# A minibinder against a Chloroflexota nucleosidase

The target was the pyrimidine/purine-5'-nucleotide nucleosidase from Chloroflexota, possibly a single domain of it.

Target sequence: MKNENCVVAVFGGSRPPSDSAEYAEAYTVGKLLARAGFIVMNGGYAGTMEASARGAKENGGRTLGIISSEFGWLSPNAHLDEIVQSADLFARIREMQTRADAFIVLKGSMGTLAELALVWNLAKIDDKHRKPIVLVGEHWEAVVRAWREHLAVTQEEIELLQIVVHPEQAVEQVTRALRDGYAPSPRTPSSAT

Starting binder: MSWRRASSIEELKEQVAEDAKERYRRGATSDEIKELLREARARGLSDADIEEVKQRLAAWLGI

The predicted pose of the binder on its target:
């Protein structure tokens, strides 16, 4: 079965330069998503957004950027087949959440955390049609553990997030979830921090 | 904020970026930032310089 109508949002930092490990990781995610037949969507600007769009385009995929009219002084990257303009930063994140069938979240900064928090909260609310959320990188283990240990985040909420080490695993997880309709499995209840 | 007489293009880029950030903190519209950048070009910034100022501002905003 082809995935050509499924949209995967890729969140990540806007600052990584083209010679960075973060850029290469995002490029690989975009490449692998394109080869799997997914449309790659992101916020349309630089850094990992450019990288994942470029990776998808150079590997036969379609790309979608969601930008904001608040930043009309900034051009989107050159690797987007379609650009959707939203009214503001909040609308931009909401549009990505609405259009995406799944989310891959890379290392980023405050903007990436805002995107993750929104899609995570909405996945909790919609317990019948949850969209997969996959976090890439070992650093997310420490971050998620800290949230579980120090915030009022519950075990059930943590289990909505799948953490993988490598981009290949993330694309495999998304592919499995969308082809099989599989919801993320809960983490084992005996896991200690 | 009026830009001081810059001794280099790099100094002018820094002053423009800081001016843009301050205007943004005060609620500047996209059109107001475009006008600021147009003024910076008139003061001697090249297309490449303007692009660098834009990228500095985008990085600061996290977008």
């Amino acid at each position: 079965m082809k995935n050509e109508n499924c949209v995967v949002a890729v969140f990540g930092g806007s600052r990584p330069p083209s010679d960075s490990a973060e850029y290469a990781e995002a490029y690989t995610v975009g490449k692998l998503l394109a080869r799997a037949g997914f449309i790659v969507m992101n916020g349309g600007y630089a850094g990992t957004m450019e990288a994942s769009a470029r990776g998808a385009k150079e590997n036969g995929g379609r790309t979608l950027g969601i930008i904001s009219s608040e930043f009309g002084w900034l051009s989107p990257n050159a690797h987007l087949d379609e650009i959707v303009q939203s009214a503001d930063l909040f609308a931009r994140i909401r549009e990505m959440q609405t259009r995406a069938d799944a989310f891959i979240v890379l290392k980023g900064s405050m903007g990436t955390l805002a995107e993750l928090a929104l899609v995570w909260n909405l996945a909790k609310i919609d317990d019948k049609h949850r969209k997969p959320i996959v976090l890439v990188g070992e650093h997310w283990e420490a971050v998620v553990r800290a949230w579980r240990e120090h915030l009022a985040v519950t075990q059930e909420e943590i289990e909505l997030l799948q953490i993988v080490v490598h981009p290949e695993q993330a694309v495999e997880q998304v592919t499995r979830a969308l082809r099989d309709g599989y919801a993320p499995s809960p983490r084992t209840p005996s896991s200690a921090t | 904020m009026s830009w001081r007489r810059a001794s280099s293009i790099e100094e002018l880029k820094e002053q423009v970026a800081e001016d843009a950030k301050e205007r943004y903190r005060r609620g500047a519209t996209s059109d107001e930032i475009k006008e600021l950048l147009r003024e910076a070009r008139a003061r001697g910034l090249s297309d490449a310089d303007i692009e660098e100022v834009k990228q500095r501002l985008a990085a600061w905003l996290g977008i």

All structures and binding outcomes described here were estimated by computation, and none was measured.

## The binder's C-terminus and neighbouring helices

If tested, the binder variant S30→T/I63→T should come out behind the starting design, which remained the current lead. In helix 2, the hydrogen bond from position 30 moved from the backbone of target G72 to that of S69 and E70. At the C-terminus, T63 still lay against target Y45, F71 and L74 and added a backbone hydrogen bond to R92. However, binder Y24 lost its hold on target F71, as did K34 on G72, which may have outweighed the new bonds.

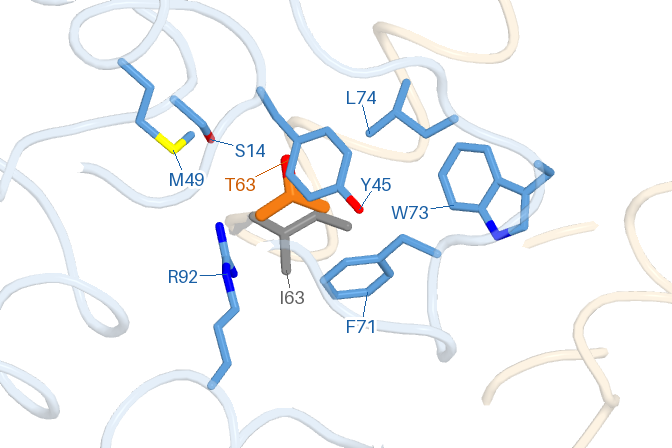
I63→T beside target Y45, F71, L74 and R92, with the old side chain gray, the new one orange and target residues blue. Dashes in these pictures mark polar contacts in a single prediction; a bond that most other predictions lack is treated as absent in the text.

Following L37→V/K54→R/A58→V/I63→T, predicted binding was greatly reduced. In the lead, K54 of helix 3 lay along target W73 and hydrogen-bonded to its backbone, A58 rested on L74, and L37 grazed W73. The variant could not be placed reliably on the target, so no single replacement could be blamed.

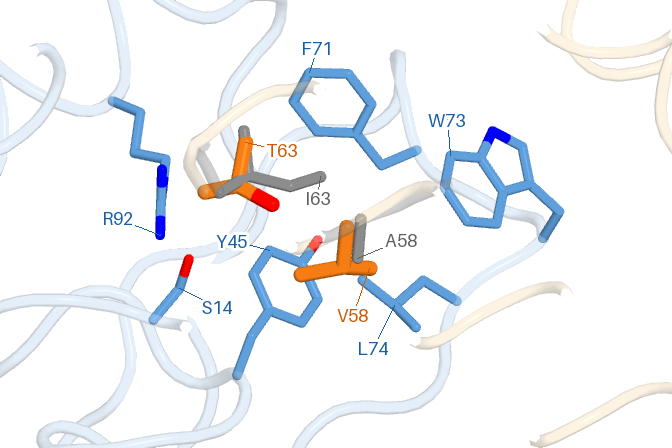
I63→T and A58→V near target F71, W73 and L74, with the variant laid onto the earlier design's pose.

The binder was next changed by K34→T/A58→M, and predicted binding was impaired. The long side chain of K34 had covered target G72 and W73, which the shorter threonine only brushed. M58 kept the contact with target L74, but binder I63 came away from Y45 and L74, perhaps displaced by the bulkier methionine.

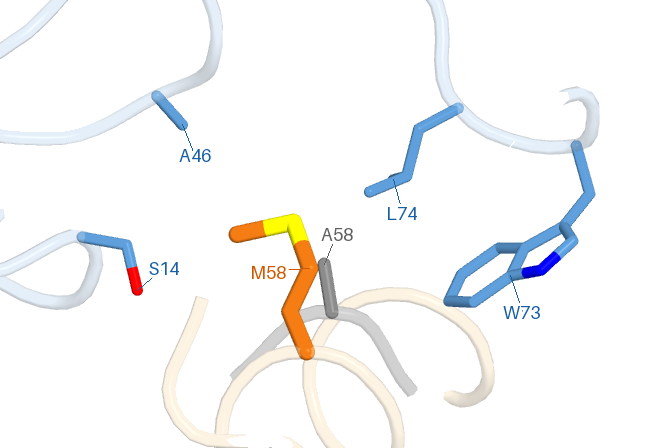
A58→M beside target A46, W73 and L74.

Calculations indicated that I33→H/I63→F strongly disfavored complex formation. Both isoleucines had met nonpolar target surface: I33 at W73, and I63 at Y45, F71 and L74. Rigid rings might fit these sites poorly, but no dependable model of the complex emerged to show it.

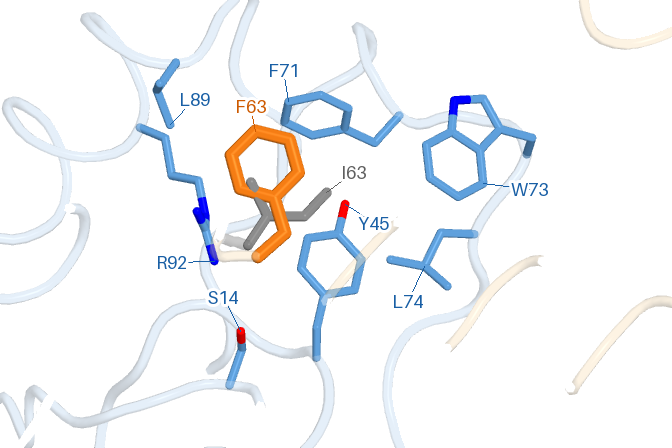
I63→F near target Y45, F71 and L74, with the variant laid onto the earlier design's pose.

Compared with the current lead, I33→F/K34→R/K54→L/I63→S produced much looser predicted binding, and the binder's position was again uncertain. Three of the replaced residues had touched target W73, while serine removed most of the nonpolar surface at position 63. Any of these changes could have contributed.

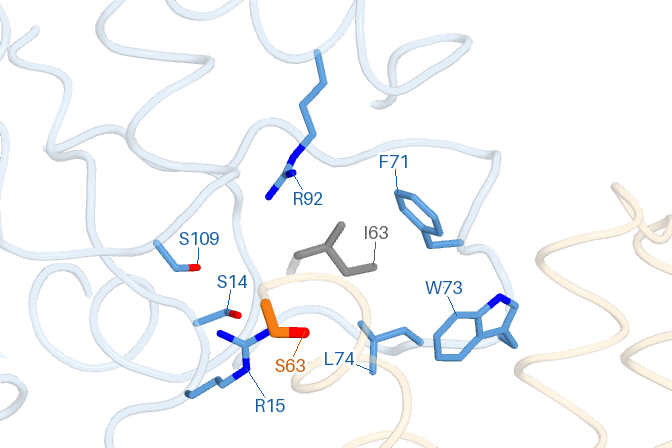
I63→S near target F71, W73 and L74, with the variant laid onto the earlier design's pose.

The I33→T/I63→M variant might well bind about as tightly as the current lead, according to the predictions. T33 still met target W73. M63 preserved the contacts with target Y45, F71 and L74, reached L89 and R92, and formed a hydrogen bond between its backbone and that of A46. A flexible nonpolar chain thus seemed acceptable here, though the pair brought no net gain and was not kept.

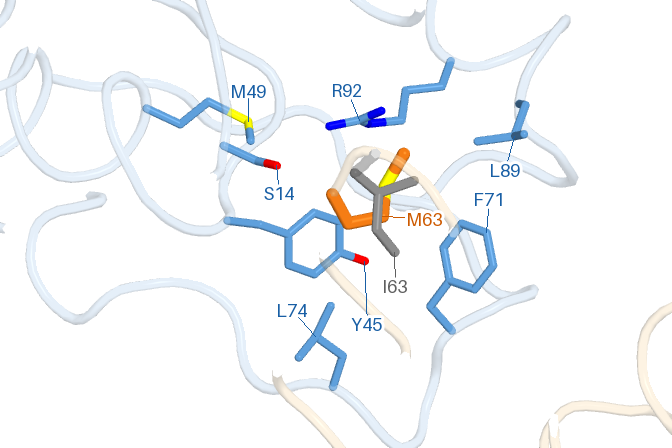
I63→M among target Y45, F71, L74, L89 and R92.

If tested, A58→V/I63→F should fall far behind the current lead. V58 touched target W73 as well as L74. F63 retained the isoleucine's partners and made a backbone hydrogen bond to target S14, while binder G62 gained one to G111. These added contacts did not explain the outcome.

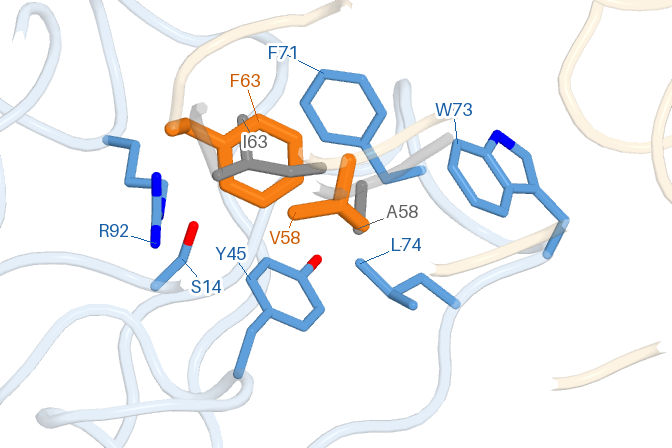
I63→F and A58→V beside target S14, Y45, F71, W73 and L74.

Following Q55→L/I63→F, predicted binding was sharply reduced. Q55 had only skimmed target A46 and L74, and leucine made no lasting contact. F63 again bonded to target S14 through its backbone, and now extended to L89 and R92. Every variant carrying F63 fared badly, suggesting that the ring suited this site poorly, although it was never tried alone.

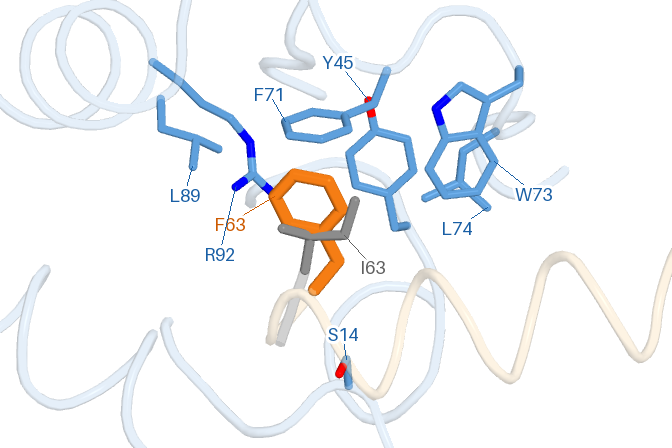
I63→F among target S14, Y45, F71, L74, L89 and R92.

## Helix 3 and the terminal loop

The binder, still the starting design, was changed by L57→K/A58→G, and a severe impairment of binding was predicted. L57 and A58 had rested on target W73 and L74, respectively. No reliable complex was obtained, plausibly because lysine brought charge to a nonpolar contact, while glycine removed a methyl group and tends to loosen helices.

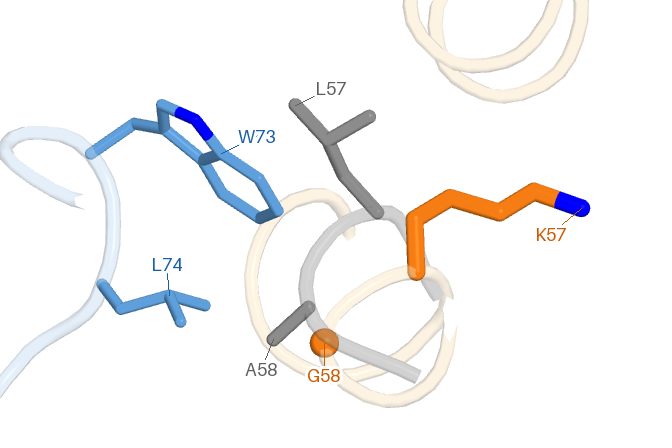
A58→G and L57→K near target W73 and L74, with the modelled side chains at both positions.

Calculations indicated that W60→E/G62→H disfavored complex formation. E60 gave up the tryptophan's faint contact with target R15. In the terminal loop, G62 had been close to target S14, R15 and G111, and histidine merely grazed S14, S109 and M110. Binder I63 gained contact with target W73, but L61 lost F71, possibly a costly exchange.

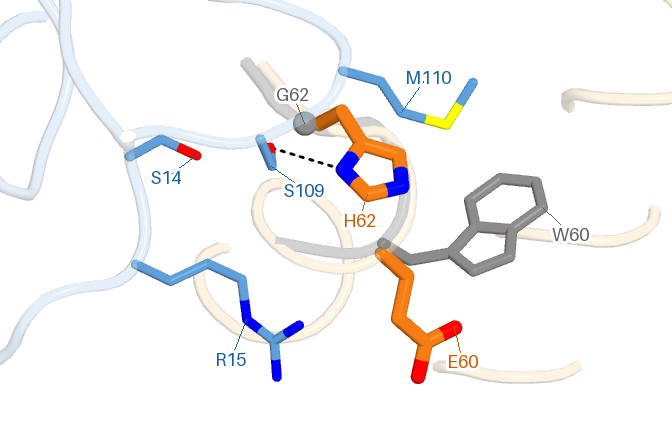
G62→H and W60→E near target S14, R15, S109 and M110.

Relative to the current lead, E32→D/L57→F produced tighter predicted binding. Position 32 had no lasting contact with the target in either form. F57 took the leucine's place against target W73, and binder A58 now touched that ring too, although Y24 drew back from F71. A better fit around W73 was a plausible cause, but the replacements were not separated. This variant became the current lead.

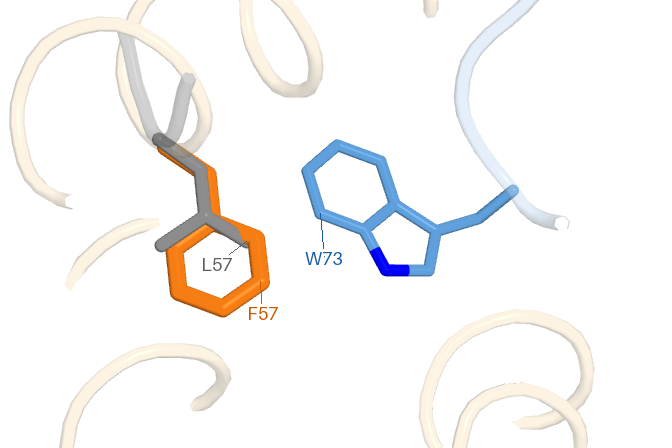
L57→F beside target W73.

The Q15→L/G62→D variant might well bind more tightly than that new lead, the models suggested. Binder position 15, in helix 1, stayed clear of the target. Where glycine had offered little, D62 hydrogen-bonded to target S14 and the backbone of G111 and lay against R15. A short carboxylate probably suited this cluster of hydrogen-bond donors and positive charge. Both replacements were carried forward.

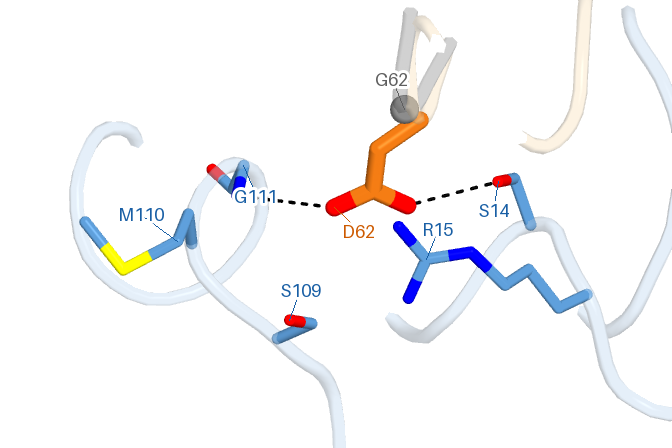
G62→D beside target S14, R15 and G111.

If tested, Y24→F/D62→E should rank below the current lead. F24 sat more firmly on target F71 than the tyrosine had. E62 formed a salt bridge with target R15 and a hydrogen bond to S109, but lost the bonds to S14 and G111. The aspartate's shorter reach may have mattered more than the salt bridge, though the missing hydroxyl at position 24 could also have contributed. The lead was unchanged.

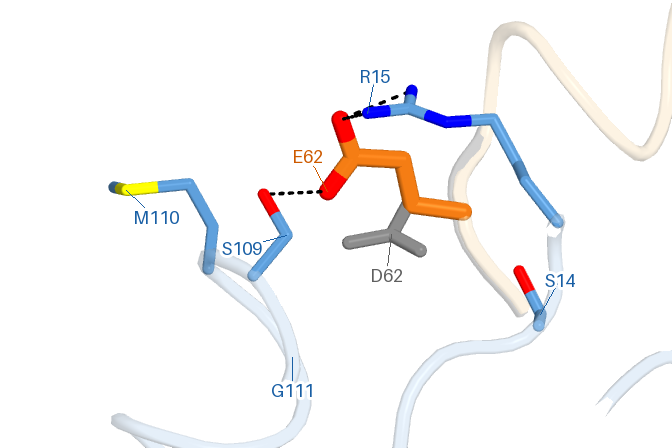
D62→E among target S14, R15, S109 and G111.

## The helices around target W73

Following S30→D/D31→P/R43→A/F57→I, predicted binding was enhanced. S30 had hydrogen-bonded to the backbone of target G72, whereas D30 bonded to the backbones of both G72 and W73 and lay against E70 and G72. Positions 31 and 43 remained off the interface, although proline often suits the start of a helix. I57 kept the contact with target W73. Binder Y24 gained a hydrogen bond to W73 and L37 settled against it, while A58 lost touch with it. Better anchoring of this target loop may explain the gain, which could not be assigned to one replacement. The variant became the current lead.

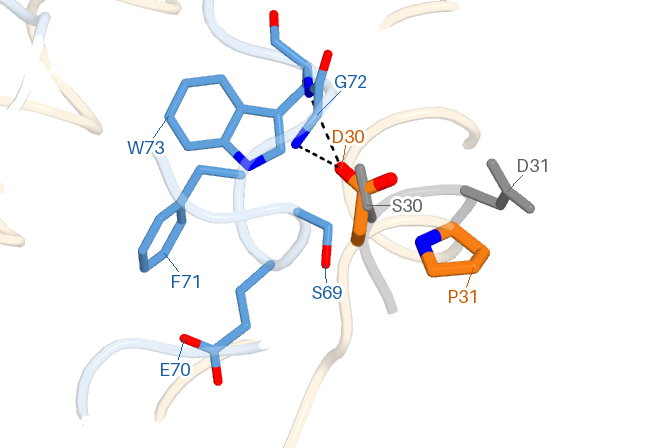
S30→D and D31→P near target E70, G72 and W73.

The binder was then changed by Y24→F/L37→I/I57→V/I63→G, and predicted binding was heavily impaired, with no trustworthy placement on the target. Phenylalanine lacked the hydroxyl that had bonded to target W73, and the replacements at 37 and 57 reshaped the surface against that ring. Glycine removed the side chain that had met target Y45, F71 and L74. These losses probably combined, and none of the replacements was kept.

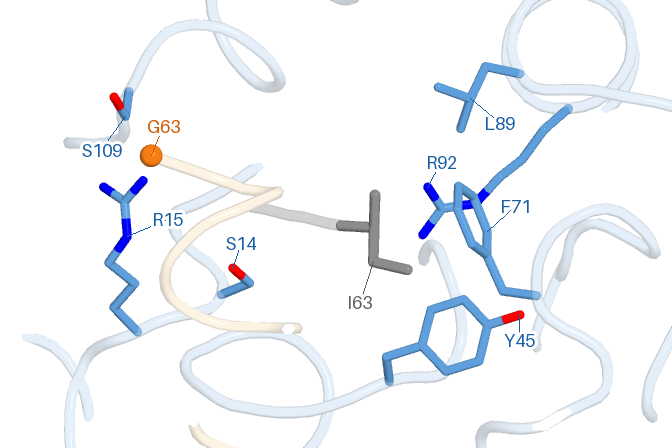
I63→G near target Y45, F71 and R92, with the variant laid onto the earlier design's pose.

## What the target asks of a binder

The best design carried Q15→L/S30→D/D31→P/E32→D/R43→A/L57→I/G62→D. It was predicted to bind far better than the starting design, with a confidently modelled interface.

Final binder: MSWRRASSIEELKELVAEDAKERYRRGATDPDIKELLREARAAGLSDADIEEVKQRIAAWLDI

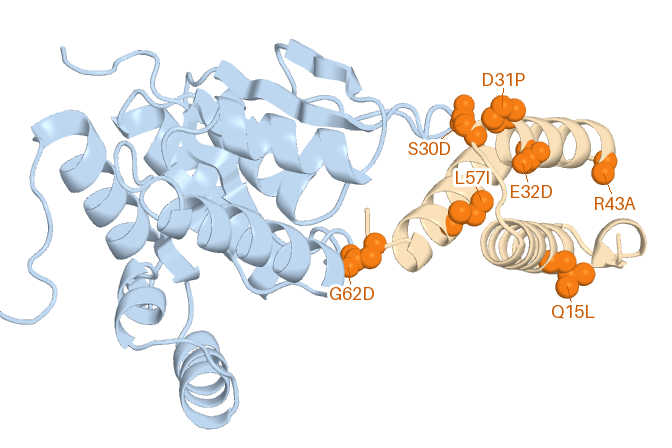
The whole final complex, with the target pale blue, the binder pale orange and side chains that differ from the start as orange spheres.

The predictions favored enclosing target W73 with binder I33, L37, I57 and L61 and the long chains of K34 and K54. Position 57 accepted leucine, phenylalanine or isoleucine. Hydrogen bonds completed the fit, from Y24 to W73 and from D30 and K54 to the backbone of the same target loop.

At the binder's C-terminal end, the predictions favored a small alanine at 58 against target L74, an aspartate at 62 beside S14 and R15, and isoleucine, or possibly methionine, at 63 against Y45, F71 and L74.

Changes to avoid, on the same computed evidence, were rings at 33 or 63, small or polar residues at 63, lysine or valine at 57, departures from alanine at 58, and histidine or glutamate at 62. Each appeared only alongside other replacements, so these cautions remain inferences.